Researcher: How does an antibody grip a surface where lysines and arginines surround exposed tryptophan and methionine? This one belongs to a helix-turn-helix family protein from Desulfosporosinus sp. OT.

Target: MEYISCGDEMNRIQEIMDKHGWKQKDLARMTRLDQGDISRYINEKVDISLRNAQKISKATGYPTDYIWPIK

Starting Fv, numbered sequentially along each chain: VH: EVQLVESGGGLVQPGGSLRLSCAASGFTSIHAEMHWVRQAPGKGLEWVASIFLLSGITYYADSVKGRFTISADTSKNTAYLQMNSLRAEDTAVYYCARYEYGGFGGSGRLTAYWGQGTLVTVSS VL: DIQMTQSPSSLSASVGDRVTITCRASQSIDDDLAWYQQKPGKAPKLLIYSASRLQSGVPSRFSGSRSGTDFTLTISSLQPEDFATYYCQQDYDVPWTFGQGTKVEIK

Here is the predicted structure of the unmutated complex.
């Protein structure tokens, strides 16, 4: 029987936050997005809209294709 | 050497306007917050407004919402506070402060740098 | 709004004394509390961030601690240059409120 590991995120949001010392509430303040939604985006619990991805891209200074490298 | 220098304070009548400037030099991080904090004569510190420099997102204290506007010109390394409809209770020394984040382990806000302040007096 | 209740409002102490100043948050703010020192006619200076982390260049006689929503600034051995007013500030949520301040006077 083969068990496939789940939960590998395809985004770099947490990586970026760790590099800069940001908490989720910091990113929420930088973007004016809800902190609970930030948590869900990081853990890929919900799909992110293009507009909200652009807010994160602008606030972090990273291109969207860096943050979400699969396209 | 990092430095913050406020300017633009002065005497103004109630209902008038002033624009404060905070010129920053020596800073290299693009991920910073600029804040305005005021202190009325003989009183404590009161946060007024903040701007996240990269996103441009702003926040205001309730006492100044609709009257004050914080902005920044990153090409000049300068933040501004446009103060309109000034009232006597706005009389204070206005400090600008710059907050930067630490780089390790999610330490949050690590460093705050402050200017020396500029006095705003609102009086008839 | 998160209210920060600081006590005492003032105190007098001698050089060498241990001084303790407290700040209580009206709700949980995690470790998101800073301590500032302000001398007359000067801008505030950051002493402690994240409740207990000492800012670079600040003497080790300063320390911060947390118990629930109660935060403490301690000066282990008061020096003449520590005459100042001390403020706490929460940076957990907007508005980023300050305590009312504690004036420390040297006898």
């Amino acid at each position: 029987m083969e068990y496939i590991s789940c939960g590998d995120e395809m985004n770099r949001i947490q990586e970026i936050m760790d590099k800069h010392g940001w908490k989720q509430k910091d990113l929420a303040r930088m973007t004016r997005l809800d902190q609970g939604d930030i948590s869900r985006y990081i853990n890929e619990k919900v799909d992110i809209s293009l507009r909200n991805a652009q807010k994160i891209s602008k606030a972090t200074g990273y291109p969207t294709d860096y943050i979400w490298p699969i396209k | 050497e990092v430095q913050l220098v406020e300017s633009g304070g002065g005497l103004v009548q109630p209902g008038g306007s002033l624009r404060l400037s905070c010129a920053a030099s020596g800073f290299t991080s693009i991920h910073a917050e600029m804040h305005w904090v005021r202190q009325a004569p003989g009183k404590g510190l009161e946060w007024v407004a903040s701007i996240f420099l990269l996103s441009g997102i702003t926040y205001y204290a309730d006492s100044v919402k609709g009257r004050f506007t914080i902005s920044a010109d990153t090409s000049k390394n300068t933040a501004y506070l446009q103060m309109n409809s000034l009232r006597a209770e706005d009389t204070a020394v206005y400090y600008c402060a710059r907050y930067e984040y630490g780089g390790f382990g999610g330490s949050g806000r690590l460093t705050a740098y402050w200017g020396q302040g500029t006095l705003v007096t609102v009086s008839s | 709004d998160i209210q920060m209740t600081q006590s005492p409002s003032s105190l007098s102490a001698s050089v060498g004394d241990r001084v303790t100043i407290t700040c209580r948050a009206s709700q949980s703010i995690d470790d998101d509390l800073a301590w500032y020192q302000q001398k007359p006619g000067k801008a505030p200076k950051l002493l402690i961030y994240s409740a207990s982390r000492l800012q670079s260049g600040v003497p080790s006689r300063f320390s911060g601690s947390r118990s629930g929503t109660d935060f403490t600034l301690t000066i282990s051995s008061l020096q003449p240059e520590d005459f100042a007013t001390y403020y706490c500030q929460q940076d957990y949520d907007v508005p980023w409120t300050f305590g009312q301040g504690t004036k420390v006077e040297i006898k």

Modeller: All structures and outcomes here are computed predictions about the interface, not measurements. Binder residues carry VH or VL; the rest are the target's.

Researcher: Can a variant with VH glutamate in place of Leu54, lysine in place of Tyr59 and arginine in place of Gly108 out-bind the start?

Modeller: No, it is predicted to fall far short. Originally, VH Tyr59 lies against Arg29 and Arg32, and VH Gly108 hydrogen-bonds to Gly21, backbone to backbone. The variant has no reliable placement; lysine may repel those arginines.

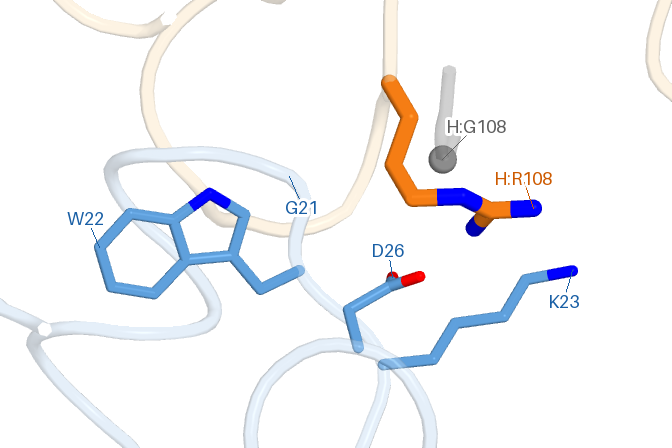
VH arginine in place of Gly108 near Gly21 and Lys23, with old side chains gray, new orange and target residues blue. Only one of the repeated predictions is pictured each time, with dashes for its possible hydrogen bonds; only those that persist from model to model count as bonds in the text.

Researcher: Would VH leucine in place of Phe52, phenylalanine in place of Tyr101 and valine in place of Phe104, with VL phenylalanine in place of Tyr92, help?

Modeller: Probably not; it looks worse. VH residue 52 keeps Met30 but loses Arg29, while VL residue 92 leaves Lys25 and Arg29. New salt bridges to Arg29 elsewhere apparently cannot compensate.

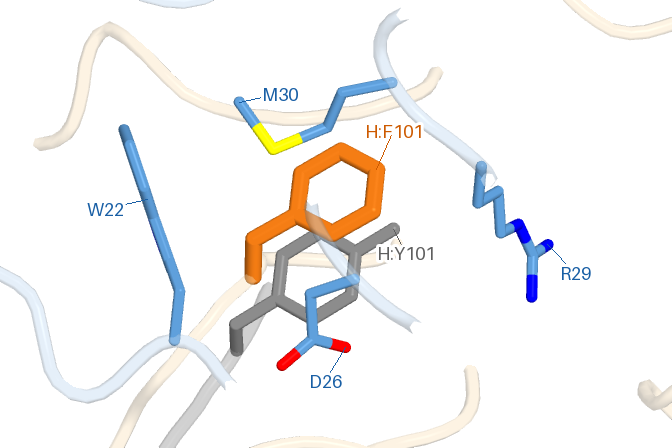
VH phenylalanine in place of Tyr101, near Trp22 and Met30.

Researcher: Is binding preserved, improved or reduced with VH arginine in place of Phe52, asparagine in place of Leu54, phenylalanine in place of Tyr101 and leucine in place of Gly108?

Modeller: Greatly reduced, in the prediction, with the new contacts uncertain. VH Phe52 rests on Arg29 and Met30, where another positive charge is plausibly unwelcome.

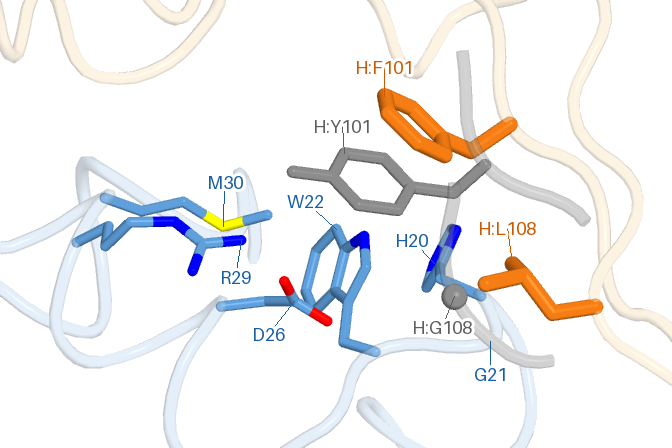
VH phenylalanine and leucine at 101 and 108, near Gly21 and Trp22.

Researcher: With VH aspartate in place of Leu54, valine in place of Ile57 and alanine in place of Gly103, plus VL leucine in place of Trp96, does the hold change?

Modeller: Yes, the modelled hold is far weaker, with no dependable pose. Leucine may poorly replace the flat ring VL Trp96 lays against Arg29.

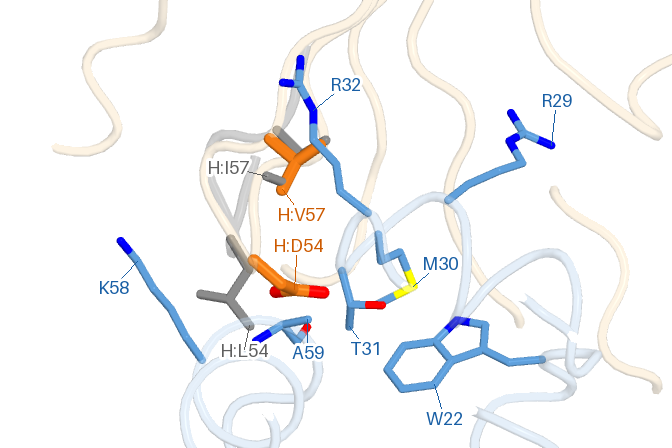
VH valine and aspartate at 57 and 54, near Met30 and Lys58.

Researcher: Can VH proline in place of Ile57, histidine in place of Tyr59 and lysine in place of Gly103, with VL glycine in place of Asp91, beat the start?

Modeller: No, it is predicted far behind, its position unresolved. Proline could distort the VH stretch that meets Arg29, Met30 and Arg32.

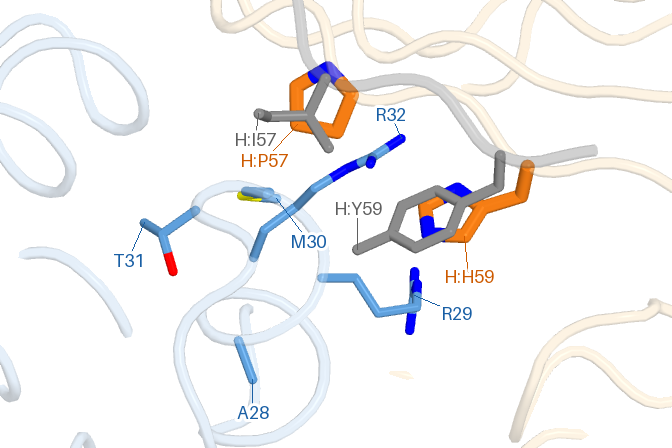
VH proline and histidine at 57 and 59, near Arg29 and Arg32.

Researcher: Would VH isoleucine in place of Phe52, histidine in place of Tyr101, aspartate in place of Gly103 and phenylalanine in place of Ser107 work better?

Modeller: Probably not; it looks far worse. No trustworthy pose emerges, but shrinking VH residues 52 and 101 may uncover the hydrophobic Trp22 and Met30.

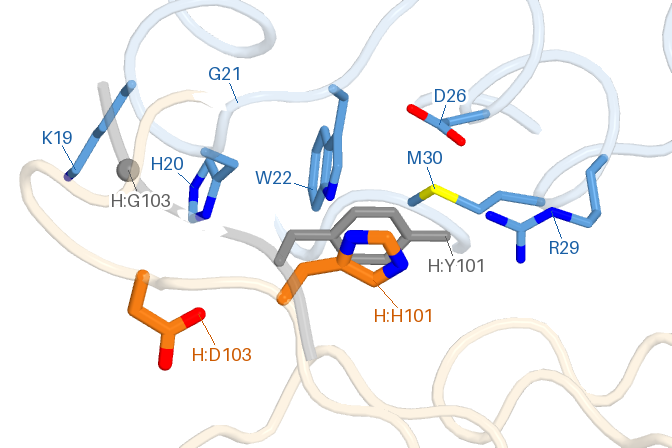
VH histidine and aspartate at 101 and 103, near His20 and Trp22.

Researcher: How does binding fare with VH phenylalanine in place of both His31 and Tyr101, and leucine in place of Phe52?

Modeller: Predicted binding is reduced. VH Phe31 still touches Trp22 but cannot make histidine's hydrogen bond to the Thr60 backbone. VH Leu52 again loses Arg29, and VH Ser55 loses its bond to Met30.

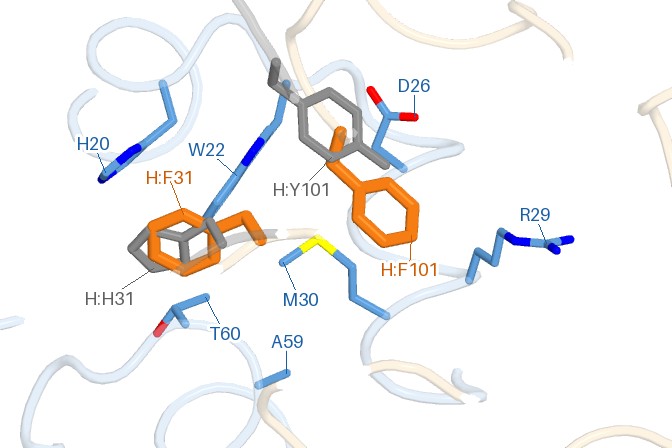
VH phenylalanines at 31 and 101, near Trp22 and Thr60.

Researcher: Does the grip change with VH valine in place of Ile57, phenylalanine in place of Tyr101 and asparagine in place of Gly102, plus VL aspartate in place of Tyr92?

Modeller: Yes, it is predicted to hold better, and becomes the current lead. VL Asp92 keeps tyrosine's contacts and adds a salt bridge to Lys25, a plausible cause, though not isolated. VH Val57 adds Thr31, VH Phe101 loses Met30, and VH Asn102 makes no lasting contact.

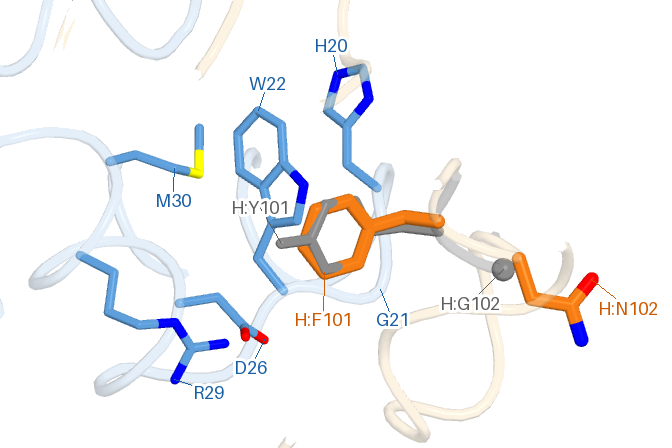
VH phenylalanine and asparagine at 101 and 102, near Trp22 and Asp26.

Researcher: Can VH glycine in place of Asn102 and leucine in place of Gly108, with VL serine in place of Asp93 and alanine in place of Val94, out-bind that lead?

Modeller: No, computed binding falls far short, without a clear pose. These positions at most graze the target, so contacts explain little; the loop may need glycine's flexibility at VH 108.

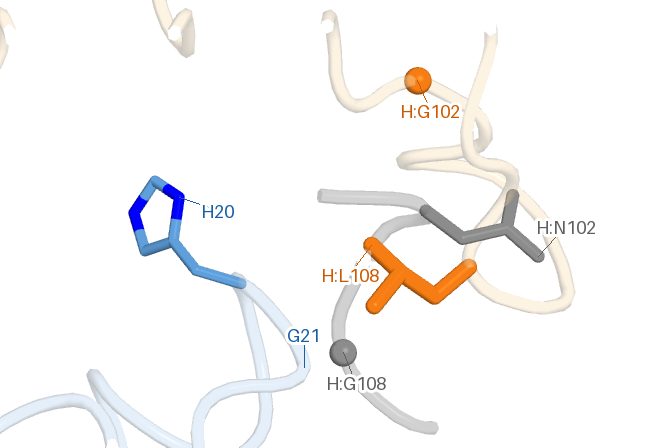
VH leucine and glycine at 108 and 102, near His20 and Gly21.

Researcher: Would VH leucine in place of Phe52, phenylalanine in place of Leu54, isoleucine in place of Val57 and tyrosine in place of Phe101 improve it?

Modeller: Probably not; it looks far worse and cannot be placed reliably. Two replacements restore starting residues, so suspicion falls on VH 52, against Arg29 and Met30, and VH 54, skimming Lys58 through Gly61.

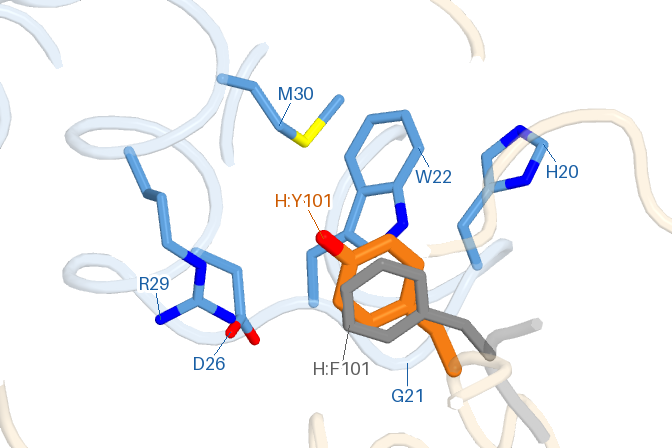
VH tyrosine in place of Phe101, near Trp22 and Asp26.

Researcher: Is binding preserved, improved or reduced with VH leucine in place of Phe104 and serine in place of Gly106, plus VL phenylalanine in place of Asp32?

Modeller: Sharply reduced, as modelled. VL Asp32's salt bridges to Lys23 and Lys25 vanish, the binder shifts, and the phenylalanine meets Arg51 and Lys55. VH His31 loses Trp22 and Thr60. The aspartate may help orient the whole binder.

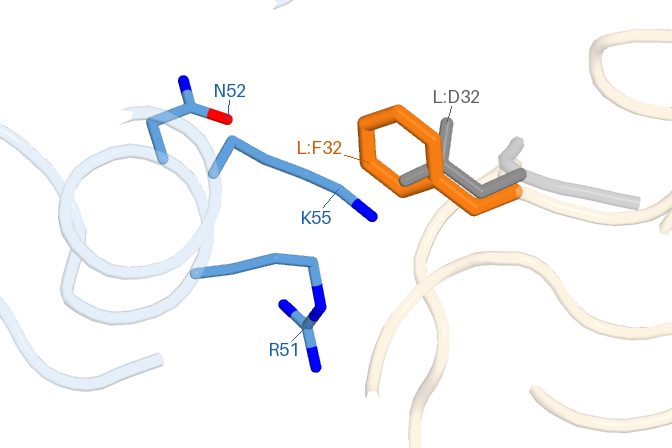
VL phenylalanine in place of Asp32, near Arg51 and Lys55.

Researcher: With VH asparagine in place of Ser55 and glycine in place of Ser107, plus VL phenylalanine in place of Trp96, does it hold differently?

Modeller: Yes, the predicted hold improves, making this the current lead. VH Asn55 keeps serine's bond to the Met30 backbone and its contact with Ala59, and also reaches Lys58. VL Phe96 keeps a ring against Arg29. Some contacts elsewhere disappear, and no single replacement can take the credit.

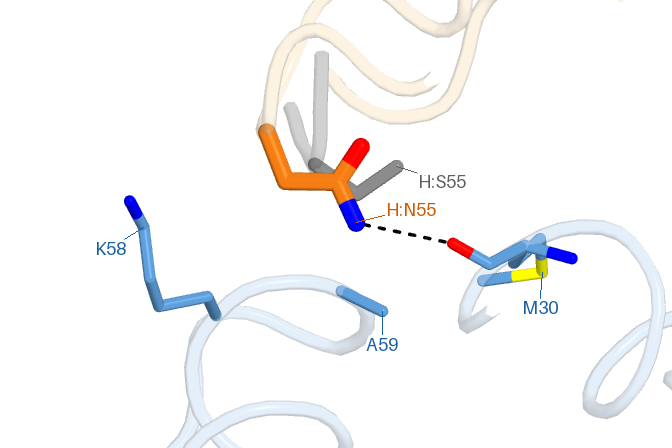
VH asparagine in place of Ser55, near Met30, Lys58 and Ala59.

Researcher: Can VH serine in place of His31, phenylalanine in place of Asn55 and tryptophan in place of both Tyr59 and Phe101 out-bind it?

Modeller: No, it is expected to fall far short, with no settled pose. This step replaces side chains that hydrogen-bond to the backbone of Thr60, Met30 and Arg29, probably sacrificing those bonds.

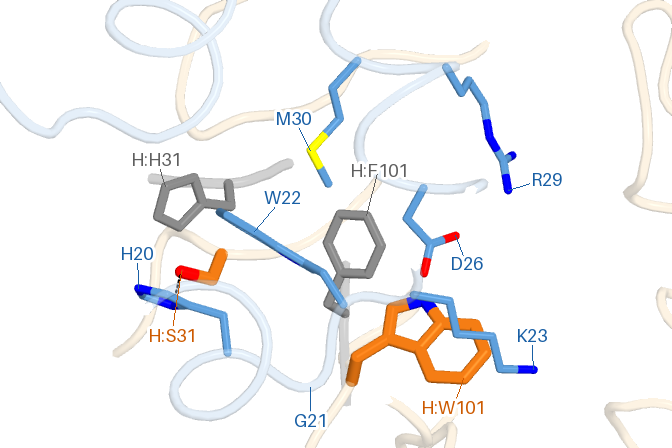
VH tryptophan and serine at 101 and 31, near Trp22 and Asp26.

Researcher: Would VH arginine in place of Asn55 and phenylalanine in place of Arg109, with VL asparagine in place of both Asp30 and Asp32, help?

Modeller: Probably not; it looks far worse, its contacts unresolved. In the current lead, both aspartates pair with Lys23 and Lys25. Asparagine has their shape but lacks the charge for salt bridges.

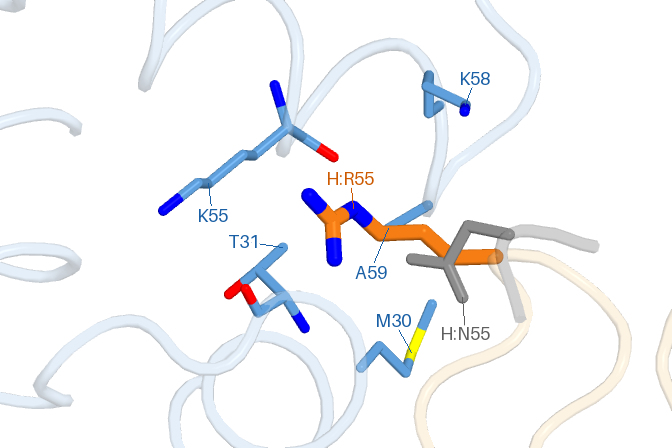
VH arginine in place of Asn55, near Met30 and Lys58.

Researcher: What happens to binding with VH tyrosine in place of Glu33 and phenylalanine in place of both Leu54 and Tyr59, plus VL phenylalanine in place of Asp92?

Modeller: Predicted binding drops steeply, leaving no credible pose. The step removes acids paired with Arg29 and Lys25, and the hydroxyl bonded to Arg29's backbone. Any could matter.

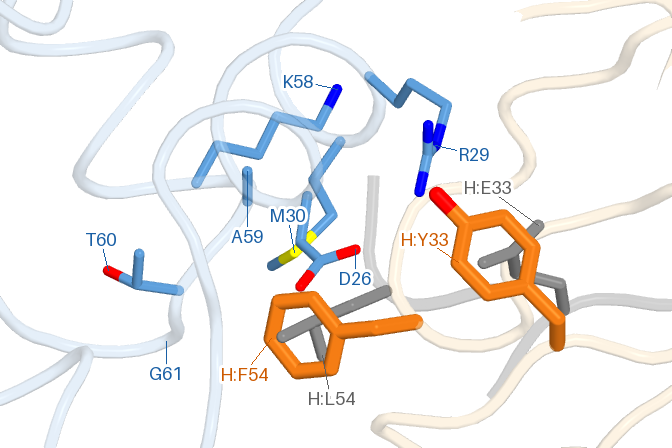
VH phenylalanine and tyrosine at 54 and 33, near Arg29 and Ala59.

Researcher: Does the hold differ with VH tyrosine in place of Glu33 and threonine in place of Tyr59, plus VL glutamate in place of Asp30 and lysine in place of Asp32?

Modeller: Yes, the modelled hold is much weaker. The placement is uncertain, but tyrosine cannot keep the salt bridge to Arg29, and VL Lys32 would probably repel Lys23 and Lys25.

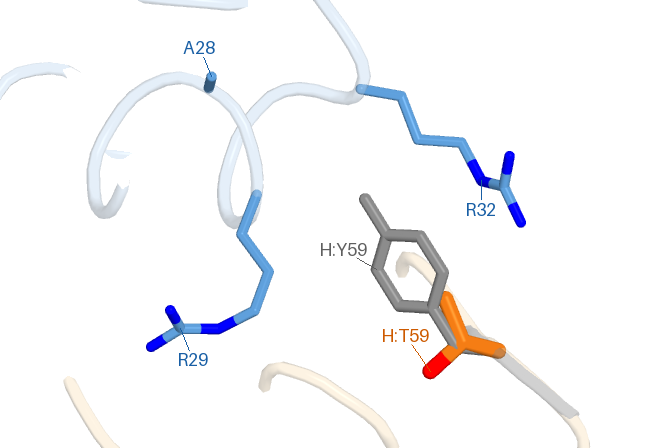
VH threonine in place of Tyr59, near Arg29 and Arg32.

Researcher: Can VH glycine in place of Phe104, arginine in place of Gly105 and serine in place of Ala112, with VL serine in place of Asp93, out-bind the current lead?

Modeller: Yes, it is predicted to, and these replacements stay. None of the old residues steadily touches the target, and among the new only VH Gly104 brushes His20 and Gly21. The contacts do not explain the gain.

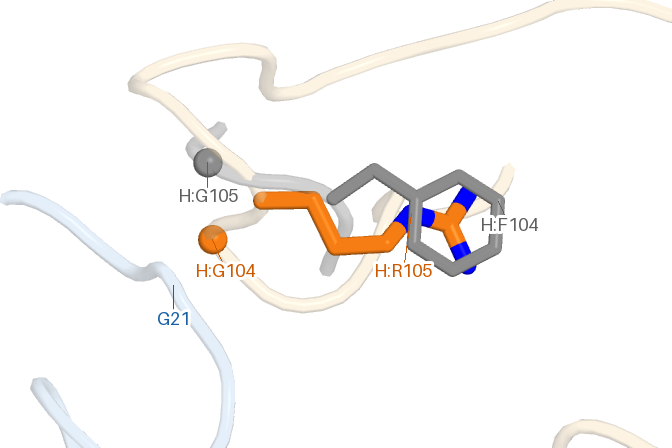
VH glycine and arginine at 104 and 105, with Gly21.

Researcher: Which design is best overall?

Modeller: That one, combining steps eight, twelve and seventeen. It is predicted to bind far better than the start, with a confidently modelled interface.

Final design: VH: EVQLVESGGGLVQPGGSLRLSCAASGFTSIHAEMHWVRQAPGKGLEWVASIFLLNGVTYYADSVKGRFTISADTSKNTAYLQMNSLRAEDTAVYYCARYEFNGGRGGGRLTSYWGQGTLVTVSS VL: DIQMTQSPSSLSASVGDRVTITCRASQSIDDDLAWYQQKPGKAPKLLIYSASRLQSGVPSRFSGSRSGTDFTLTISSLQPEDFATYYCQQDDSVPFTFGQGTKVEIK

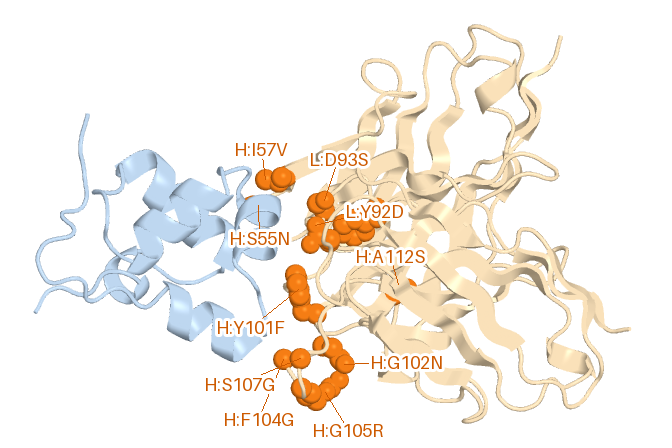
The final complex, target pale blue and binder pale orange, with side chains changed from the start as orange spheres.

Researcher: What does this target want from a binder?

Modeller: The predictions favor acids facing its basic residues: VL aspartates at 30, 32 and 92 around Lys23 and Lys25, and VH Glu33 at Arg29. They favor aromatic rings at VH 52, VH 101 and VL 96 over Trp22, Met30 and Arg29, with VH His31, Asn55 and Tyr59 hydrogen-bonding to the target's backbone.

They disfavor neutralizing or reversing those acids, or trading the rings for aliphatic side chains. Every variant replacing VH Leu54 or Gly108 also fares far worse. Because replacements always come in groups, each preference remains an inference.